The target is large ribosomal subunit protein bL12 from Protochlamydia amoebophila.

Target sequence: MSKKKTEELVDALSELTVLEMAELKTLLEDKWGVKAAAPVAVAAPAAGAPAAAVVESTDFQVTLTEAPADKKIGIIKVVREITGLGLKEAKDLVEAAPKELKPTAPKAEAEDIKKKIETAGGKVTLKGL

Starting binder sequence: SPELEYAFRVMLVSIISDYLDAIARIERELRGSPGYRRAIRRANARFIRDLRVLLRAIEKANQ

In silico complex, binder last:
Amino acid sequence: MSKKKTEELVDALSELTVLEMAELKTLLEDKWGVKAAAPVAVAAPAAGAPAAAVVESTDFQVTLTEAPADKKIGIIKVVREITGLGLKEAKDLVEAAPKELKPTAPKAEAEDIKKKIETAGGKVTLKGL
Amino acid sequence: SPELEYAFRVMLVSIISDYLDAIARIERELRGSPGYRRAIRRANARFIRDLRVLLRAIEKANQ
């Protein structure tokens, strides 16, 4: 598959509405006979280990609480990669600390964000919702 | 290989599912709030990034 066709697919998917995207997911699941894997819980063939285990404190508020000046560039890079923000937006967010990075995130994602930010030298606080 | 193809299909559907879940949560919890549009843009950007990562992995597997 050529890289140009791949980029055209990415562009086409970016143009779909949320309703069309949901329809696409269902069509793909039906056509391929697959289901979305639970992100962290395991791809074990756990019959009915649905994301329904999402129950308890699966949503966390992620807040960047400290960003030392000497480490800000590294923290900004990680924030860009995690959030997909542009450089200016990520920089503004990091400089506004303490600042909410994500109002909600799944536990696995929130912990991954915390780990990456702490490795870069910042501090993150997770608050279970 | 059939195993690689299956893994790709599951991962693609999972990325789409994660995106839809993020959008639904944003609509339910952030609609009308100041951060709504930013949250939508971030969800869109993550979807595209994950999709590109997956597609690059498939390209490598076909080499």

Every structure and binding outcome here is a prediction, with no experimental measurement behind it.

## Mutant 1

What happens when the binder receives V13→M and S14→R in helix 1 and I48→Y in helix 2?

Predicted binding stays just as poor. Neither the starting design nor the mutant has a reliable placement on the target, so there are no contacts to compare. The starting design remains the incumbent, the best design so far, on which each mutant is built.

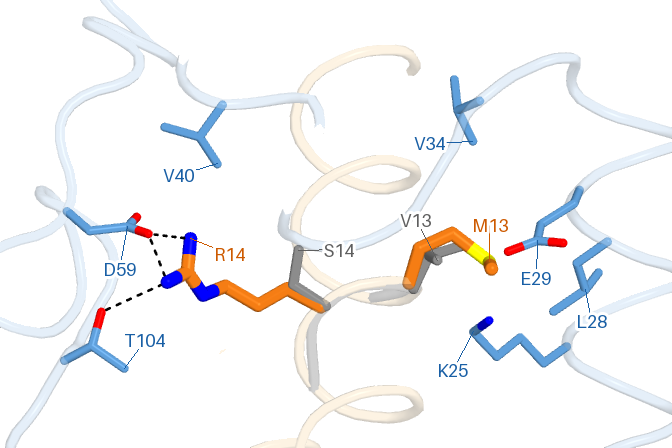
V13→M and S14→R near target K25, L28, E29 and V34, with the old binder overlaid on the new pose, old side chains gray, new ones orange and target residues blue. These views use one predicted model apiece and draw its polar contacts as dashes; only those that persist from model to model count as bonds in the text.

## Mutant 2

How does the binder fare with only V13→I, in helix 1?

It comes out level with the incumbent in the prediction. Isoleucine adds one carbon to a branched hydrophobic side chain, but the binding mode remains undefined, and the replacement is dropped.

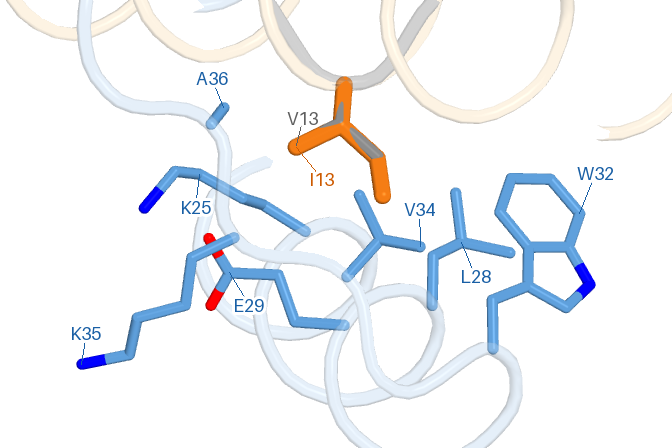
V13→I, overlaid in the new pose, near target L28, E29, W32 and V34.

## Mutant 3

What follows from L12→W, S17→D and E29→Q in helix 1, with R42→F in helix 2?

The set is predicted to be neutral. Adding aromatic rings and redistributing charge still yields no credible complex, so the incumbent stays.

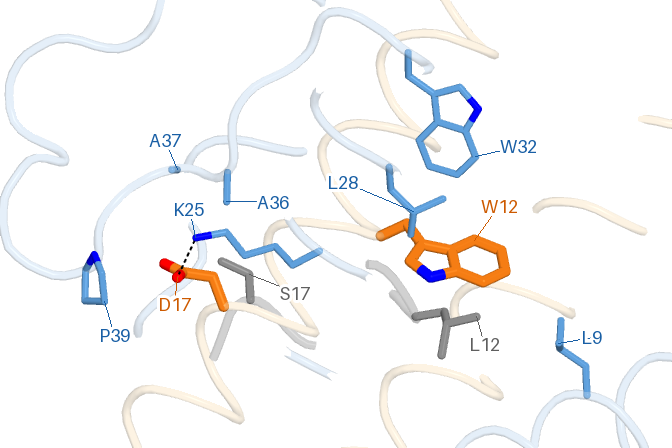
S17→D and L12→W with target L9, K25, L28 and W32.

## Mutant 4

What does A7→G do in helix 1?

Predicted binding is unchanged, and the replacement is set aside. Removing this methyl group is not enough to give the binder a definite place on the target.

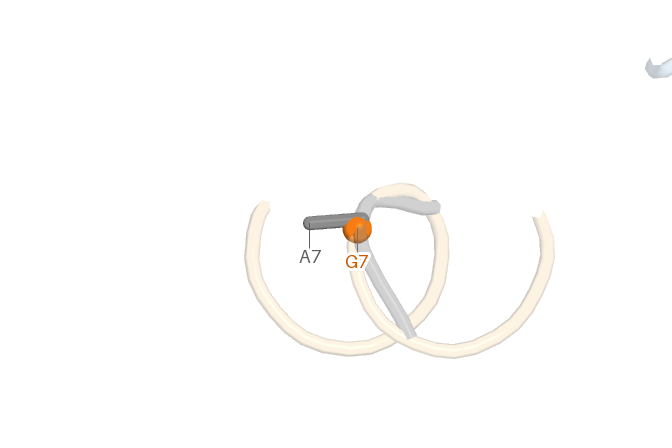
A7→G, overlaid in the new pose, with no target residue near enough to draw.

## Mutant 5

What is the effect of A57→E in helix 2?

Predicted binding is improved, and this mutant becomes the incumbent. Where there was no dependable interface, binder E57 now forms a salt bridge with target K72 and rests against target I73 and K91. Alanine offers these lysines no charge, whereas glutamate plausibly anchors the helix beside them. That attraction appears to outweigh the like charge of nearby target E95.

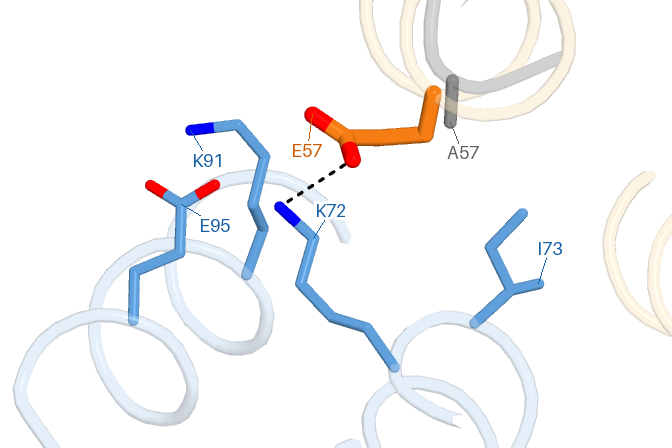
A57→E, overlaid in the new pose, with target K72, I73, K91 and E95.

## Mutant 6

How do A7→G, V10→E and V13→I, all in helix 1, compare with the incumbent?

Together they are predicted to be about neutral and are not kept. Binder E10 retains valine's contacts with target V34 and K77 and adds a salt bridge to that lysine. Binder I13 covers the same patch as valine, target L28, E29, W32, V34 and A36, while position 7 still only grazes target I73.

Elsewhere, gains such as binder M11 reaching target I76 and L87 may be offset by contacts lost at binder L4, Y6 and R9.

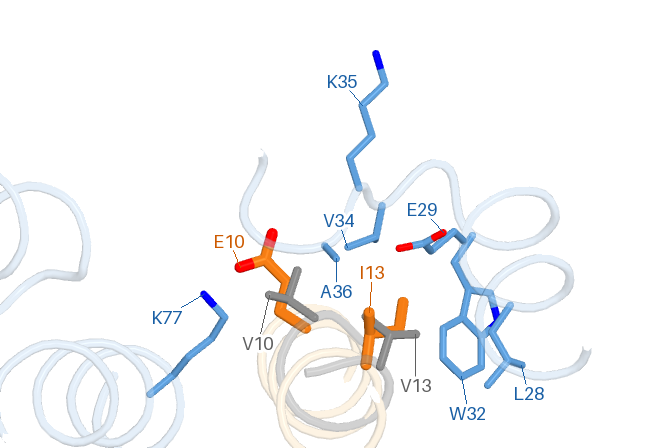
V13→I and V10→E with target L28, W32, V34 and K77.

## Mutant 7

What comes of A7→G, F8→Y and V10→E in helix 1, plus R56→K in helix 2?

This mutant comes out far ahead in the prediction, and all four replacements are carried forward. Binder F8 only brushed target W32, whereas Y8 lies against target I73. Binder E10 keeps the contacts with target V34 and K77, here without a salt bridge, and M11 gains hydrophobic partners in target I76 and L87. Binder position 7 remains marginal to the interface, and position 56 has no lasting contact.

Better packing around target I73 is a reasonable explanation. However, the M11 contacts also appear in neutral mutant 6, and no single replacement can be given the credit.

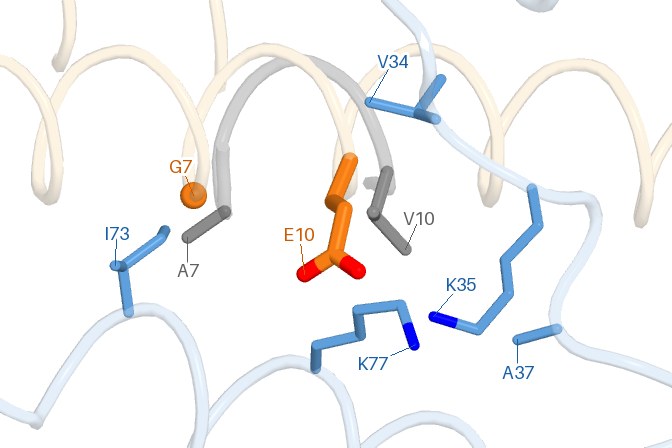
V10→E and A7→G with target V34, I73 and K77.

## Mutant 8

Where do Y8→F, E10→K and I23→M in helix 1, with G35→A in helix 2, leave the design?

Predicted binding is essentially unchanged, so the incumbent stands. Binder F8 still meets target I73, K10 meets target V34 and K77, and M23 takes over the contact with target V18. Binder position 35 stays out of the interface.

Unless the replacements compensate for one another, neither the tyrosine hydroxyl nor the negative charge at position 10 seems essential. Glutamate and lysine may both pack through their aliphatic stems.

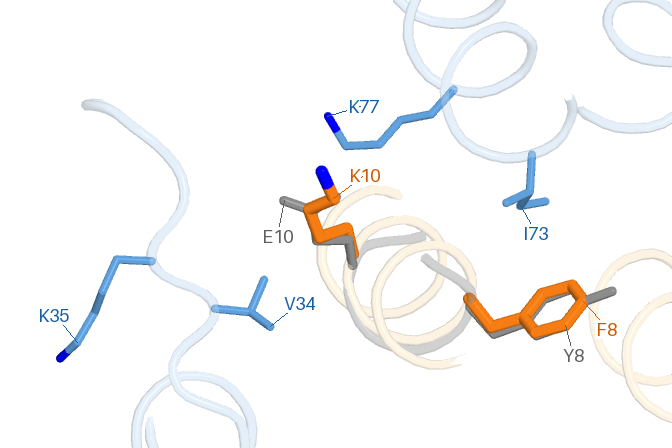
E10→K and Y8→F with target V34, K35, I73 and K77.

## Mutant 9

How does the design respond to L54→G in helix 2?

Predicted binding is sharply reduced, and leucine stays. Binder L54 makes only glancing contact with target L87, yet the mutant has no trustworthy placement. That small contact hardly explains the loss. Glycine may instead destabilize the helix or leave a gap in the binder's own core.

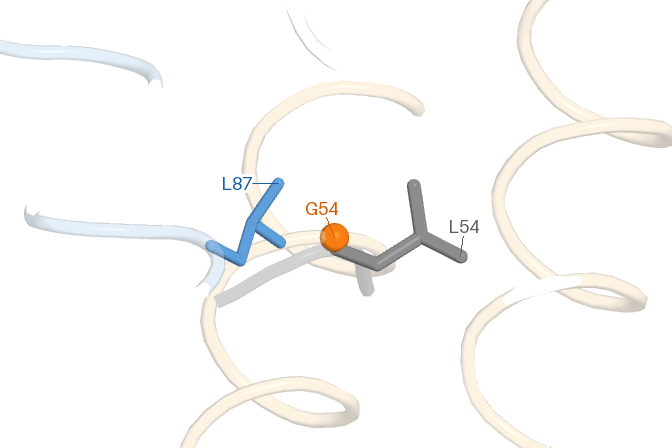
L54→G with target L87.

## Mutant 10

What results from E3→P in a loop, Y6→E and S14→V in helix 1, and R52→K in helix 2?

The combination is predicted to be strongly deleterious and is discarded. In the incumbent, binder Y6 touches target V34, S14 touches target K77, and R52 lies against target V10 while forming a salt bridge with target E7. The mutant has no well-defined complex. Valine might fit poorly in serine's polar surroundings, or lysine might not replace arginine's packing, but the effects cannot be separated.

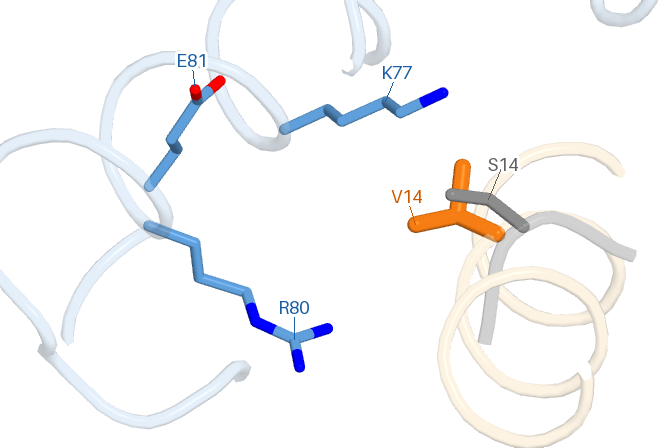
S14→V with target K77, R80 and E81.

## Mutant 11

What does I15→M change in helix 1?

The prediction is roughly a tie, and isoleucine is retained. Either side chain only skims target R80 and L87. Binder L54 gains contact with target L87, while E10 loses target V34 and S17 loses target K25. Flexible methionine seems to fit this peripheral site without adding much.

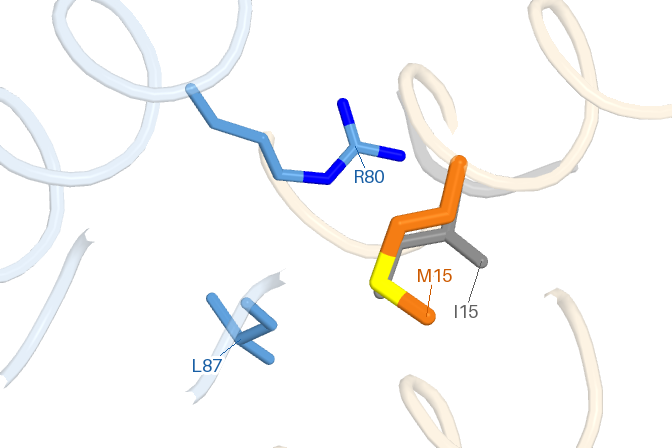
I15→M with target R80 and L87.

## Mutant 12

What about I15→Y at the same position?

This mutant falls far behind in the prediction and is rejected. The faint contacts with target R80 and L87 give way to an uncertain binding mode. Since isoleucine and methionine are both accommodated, the likely difficulty is tyrosine's rigid bulk or polar hydroxyl in a space suited to aliphatic side chains.

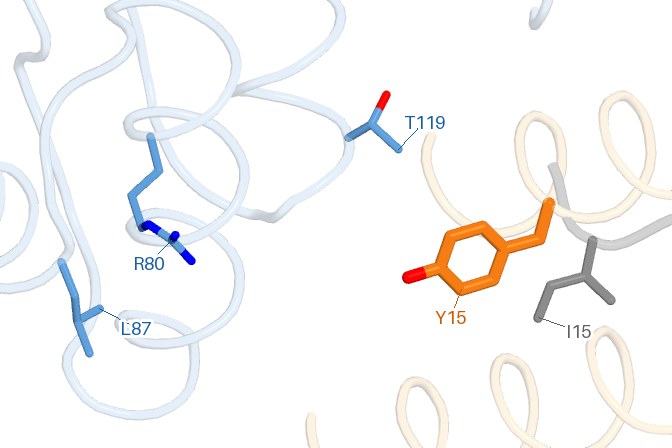
I15→Y with target R80, L87 and T119.

## Mutant 13

How do R9→E in helix 1 and R46→K and D50→Q in helix 2 affect the design?

Predicted binding is greatly reduced, with no reliable placement, and the incumbent holds. Beforehand, binder R9 rests on target W32, and R46 hydrogen-bonds to the backbone of target G84 and L85. Binder D50 forms a salt bridge with target R80, fits against target G86 and L87, and hydrogen-bonds to the L87 backbone.

Glutamine lacks the charge for that bridge, lysine offers fewer hydrogen-bonding geometries than arginine, and glutamate reverses the charge beside the tryptophan. Any of these could contribute.

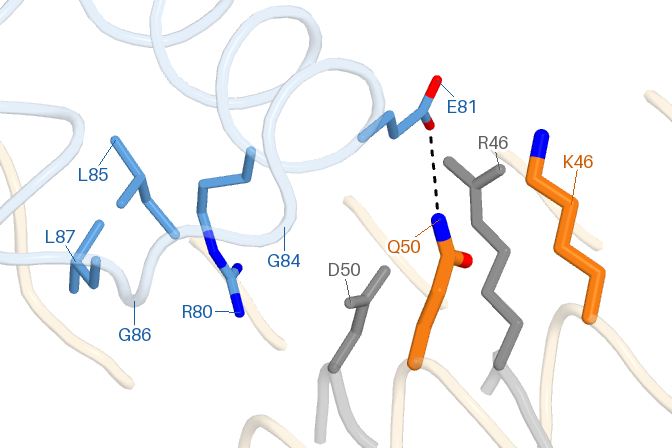
R46→K and D50→Q with target R80, G84, L85, G86 and L87.

## Mutant 14

What is the outcome of E3→S in the loop, with Y6→E and V13→I in helix 1?

The set is predicted to be beneficial, making this the new incumbent. Binder V13 touched target E29 and V34, and I13 also reaches target L28 and W32. Binder position 6 gives up its contact with target V34, and position 3 remains without a steady partner. New hydrogen bonds join binder S14 to target E81 and binder E59 to target T6.

Isoleucine plausibly fills the largely hydrophobic patch better. Yet mutants 2 and 6 carry it without a gain, so any benefit seems to depend on the surrounding sequence.

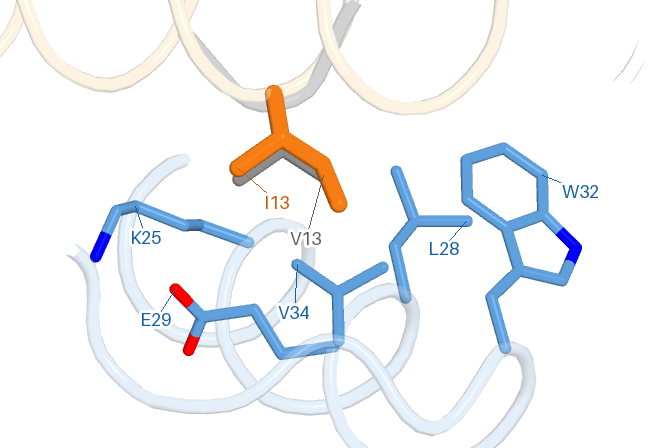
V13→I with target K25, L28, E29, W32 and V34.

## Mutant 15

What does S1→V do at the binder's N-terminus?

It is predicted to be highly deleterious, so serine stays. Serine has no persistent target contact, while valine meets target K71. Meanwhile, binder S14 loses its hydrogen bond to target E81, and R52 loses contact with target V10. The binder may shift, but these changes do not readily explain so large a drop.

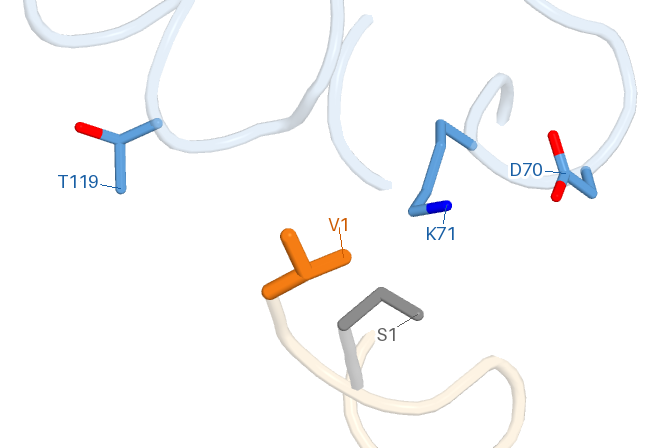
S1→V with target D70, K71 and T119.

## Mutant 16

How does D18→E in helix 1 fare?

Predicted binding is about the same, and the replacement is not adopted. Both acids form a salt bridge with target R80, suggesting that charge matters more than length here. Binder K56 and E59 gain contact with target M1, and E59 trades its hydrogen bond to target T6 for a salt bridge with target K3, to no net advantage.

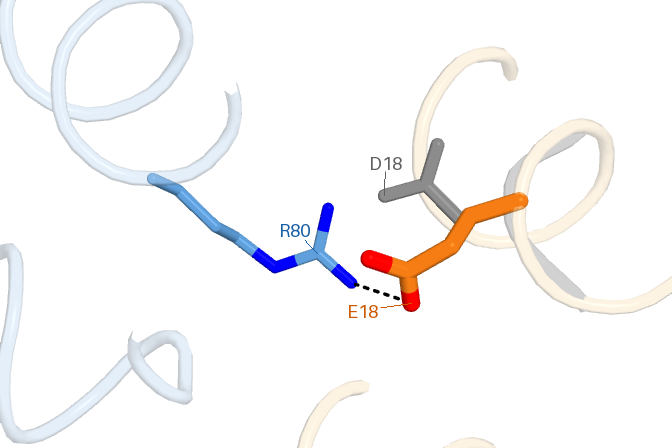
D18→E with target R80.

## Mutant 17

What happens with G7→A, E10→V and I13→V in helix 1 and E57→A in helix 2?

The mutant comes out far behind in the prediction and is dropped. All four positions return to their starting residues, and the complex again becomes ill-defined. Binder E57 had formed a salt bridge with target K91, E10 had touched target K77, and I13 had covered the patch around target W32. Mutant 5 makes the loss of E57 a likely contributor, although it is not isolated here.

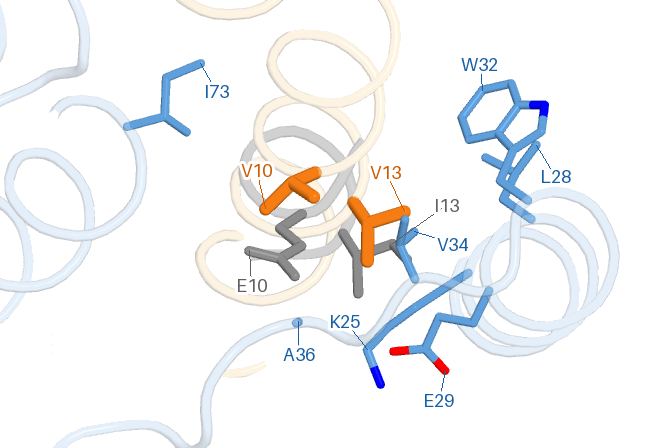
I13→V and E10→V with target L28, W32, V34 and I73.

## Mutant 18

What do R9→F, E10→Q, M11→Q and Y19→W do together in helix 1?

They reduce predicted binding severely, leaving no convincing placement, and none is kept. In the incumbent, binder M11 nestles among target I73, I76, K77 and L87. Binder R9 meets target W32, E10 meets target K77, and Y19 scarcely reaches target M21. Polar glutamine in methionine's mostly hydrophobic site is a plausible cause, but the other replacements may share responsibility.

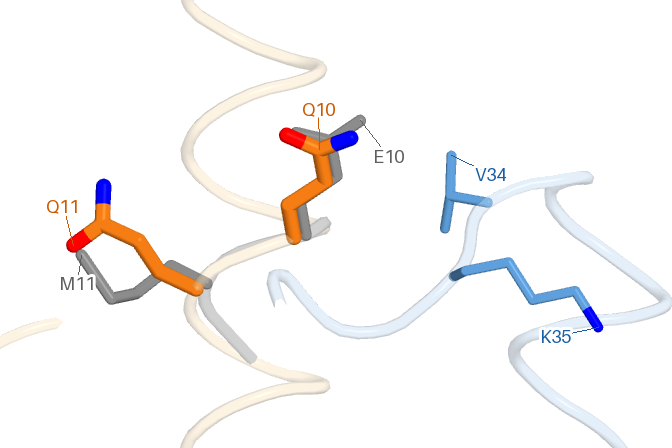
M11→Q and E10→Q, overlaid in the new pose, with target V34 and K35.

## Mutant 19

What is predicted for G7→F, I16→A and D18→Y in helix 1?

Predicted binding is much reduced, and the incumbent is retained. The mutant cannot be placed with any certainty. Alanine removes most of the side chain that binder I16 sets against target M21 and K25, and tyrosine cannot reproduce D18's salt bridge with target R80. Phenylalanine may also crowd target I73, which glycine only grazed. Which change matters most is unresolved.

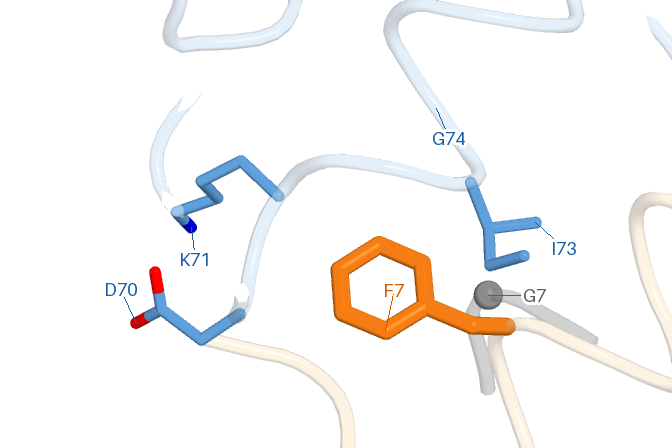
G7→F with target D70, K71, I73 and G74.

## The final design

The best design overall is mutant 14, which comes out far ahead of the start in the prediction, with a modelled interface of moderate certainty. It carries E3→S, Y6→E, A7→G, F8→Y, V10→E, V13→I, R56→K and A57→E.

Final binder sequence: SPSLEEGYREMLISIISDYLDAIARIERELRGSPGYRRAIRRANARFIRDLRVLLKEIEKANQ

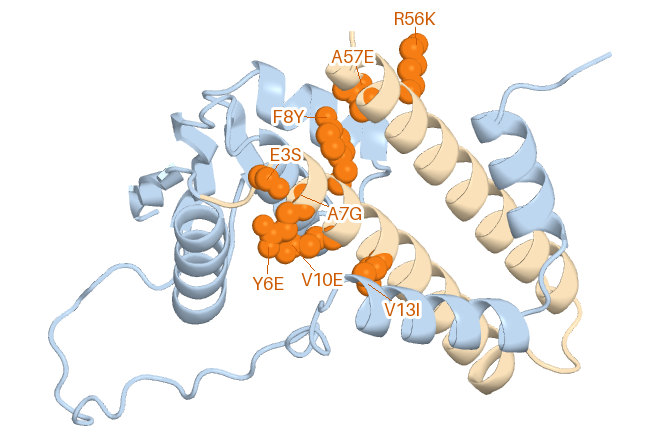
The whole final complex, with the target pale blue, the binder pale orange and side chains that differ from the start as orange spheres.

## What this target wants

The predictions favor a hydrophobic face on binder helix 1: an aromatic ring at position 8 against target I73, methionine at 11 by target I76 and L87, and isoleucine at 13 by target L28, W32 and V34. Binder I16 and L20 cover target M21 and K25, while I48 and L51 in helix 2 meet target V10.

They also favor acids facing the target's basic residues, with binder E57 near target K91, and D50 and either acid at position 18 near target R80. Of these, only E57 has a predicted benefit shown in isolation. Binder S14 and R46 add hydrogen bonds to target E81 and the target's G84–L85 backbone, respectively.

The predictions disfavor glycine at binder position 54, tyrosine at 15 and valine at 1, although the residues they replace hardly contact the target, if at all. Less certainly, because the replacements come in groups, they argue against making position 11 polar, shrinking 16, putting a bulky ring at 7, or removing the charge at 18 or 50.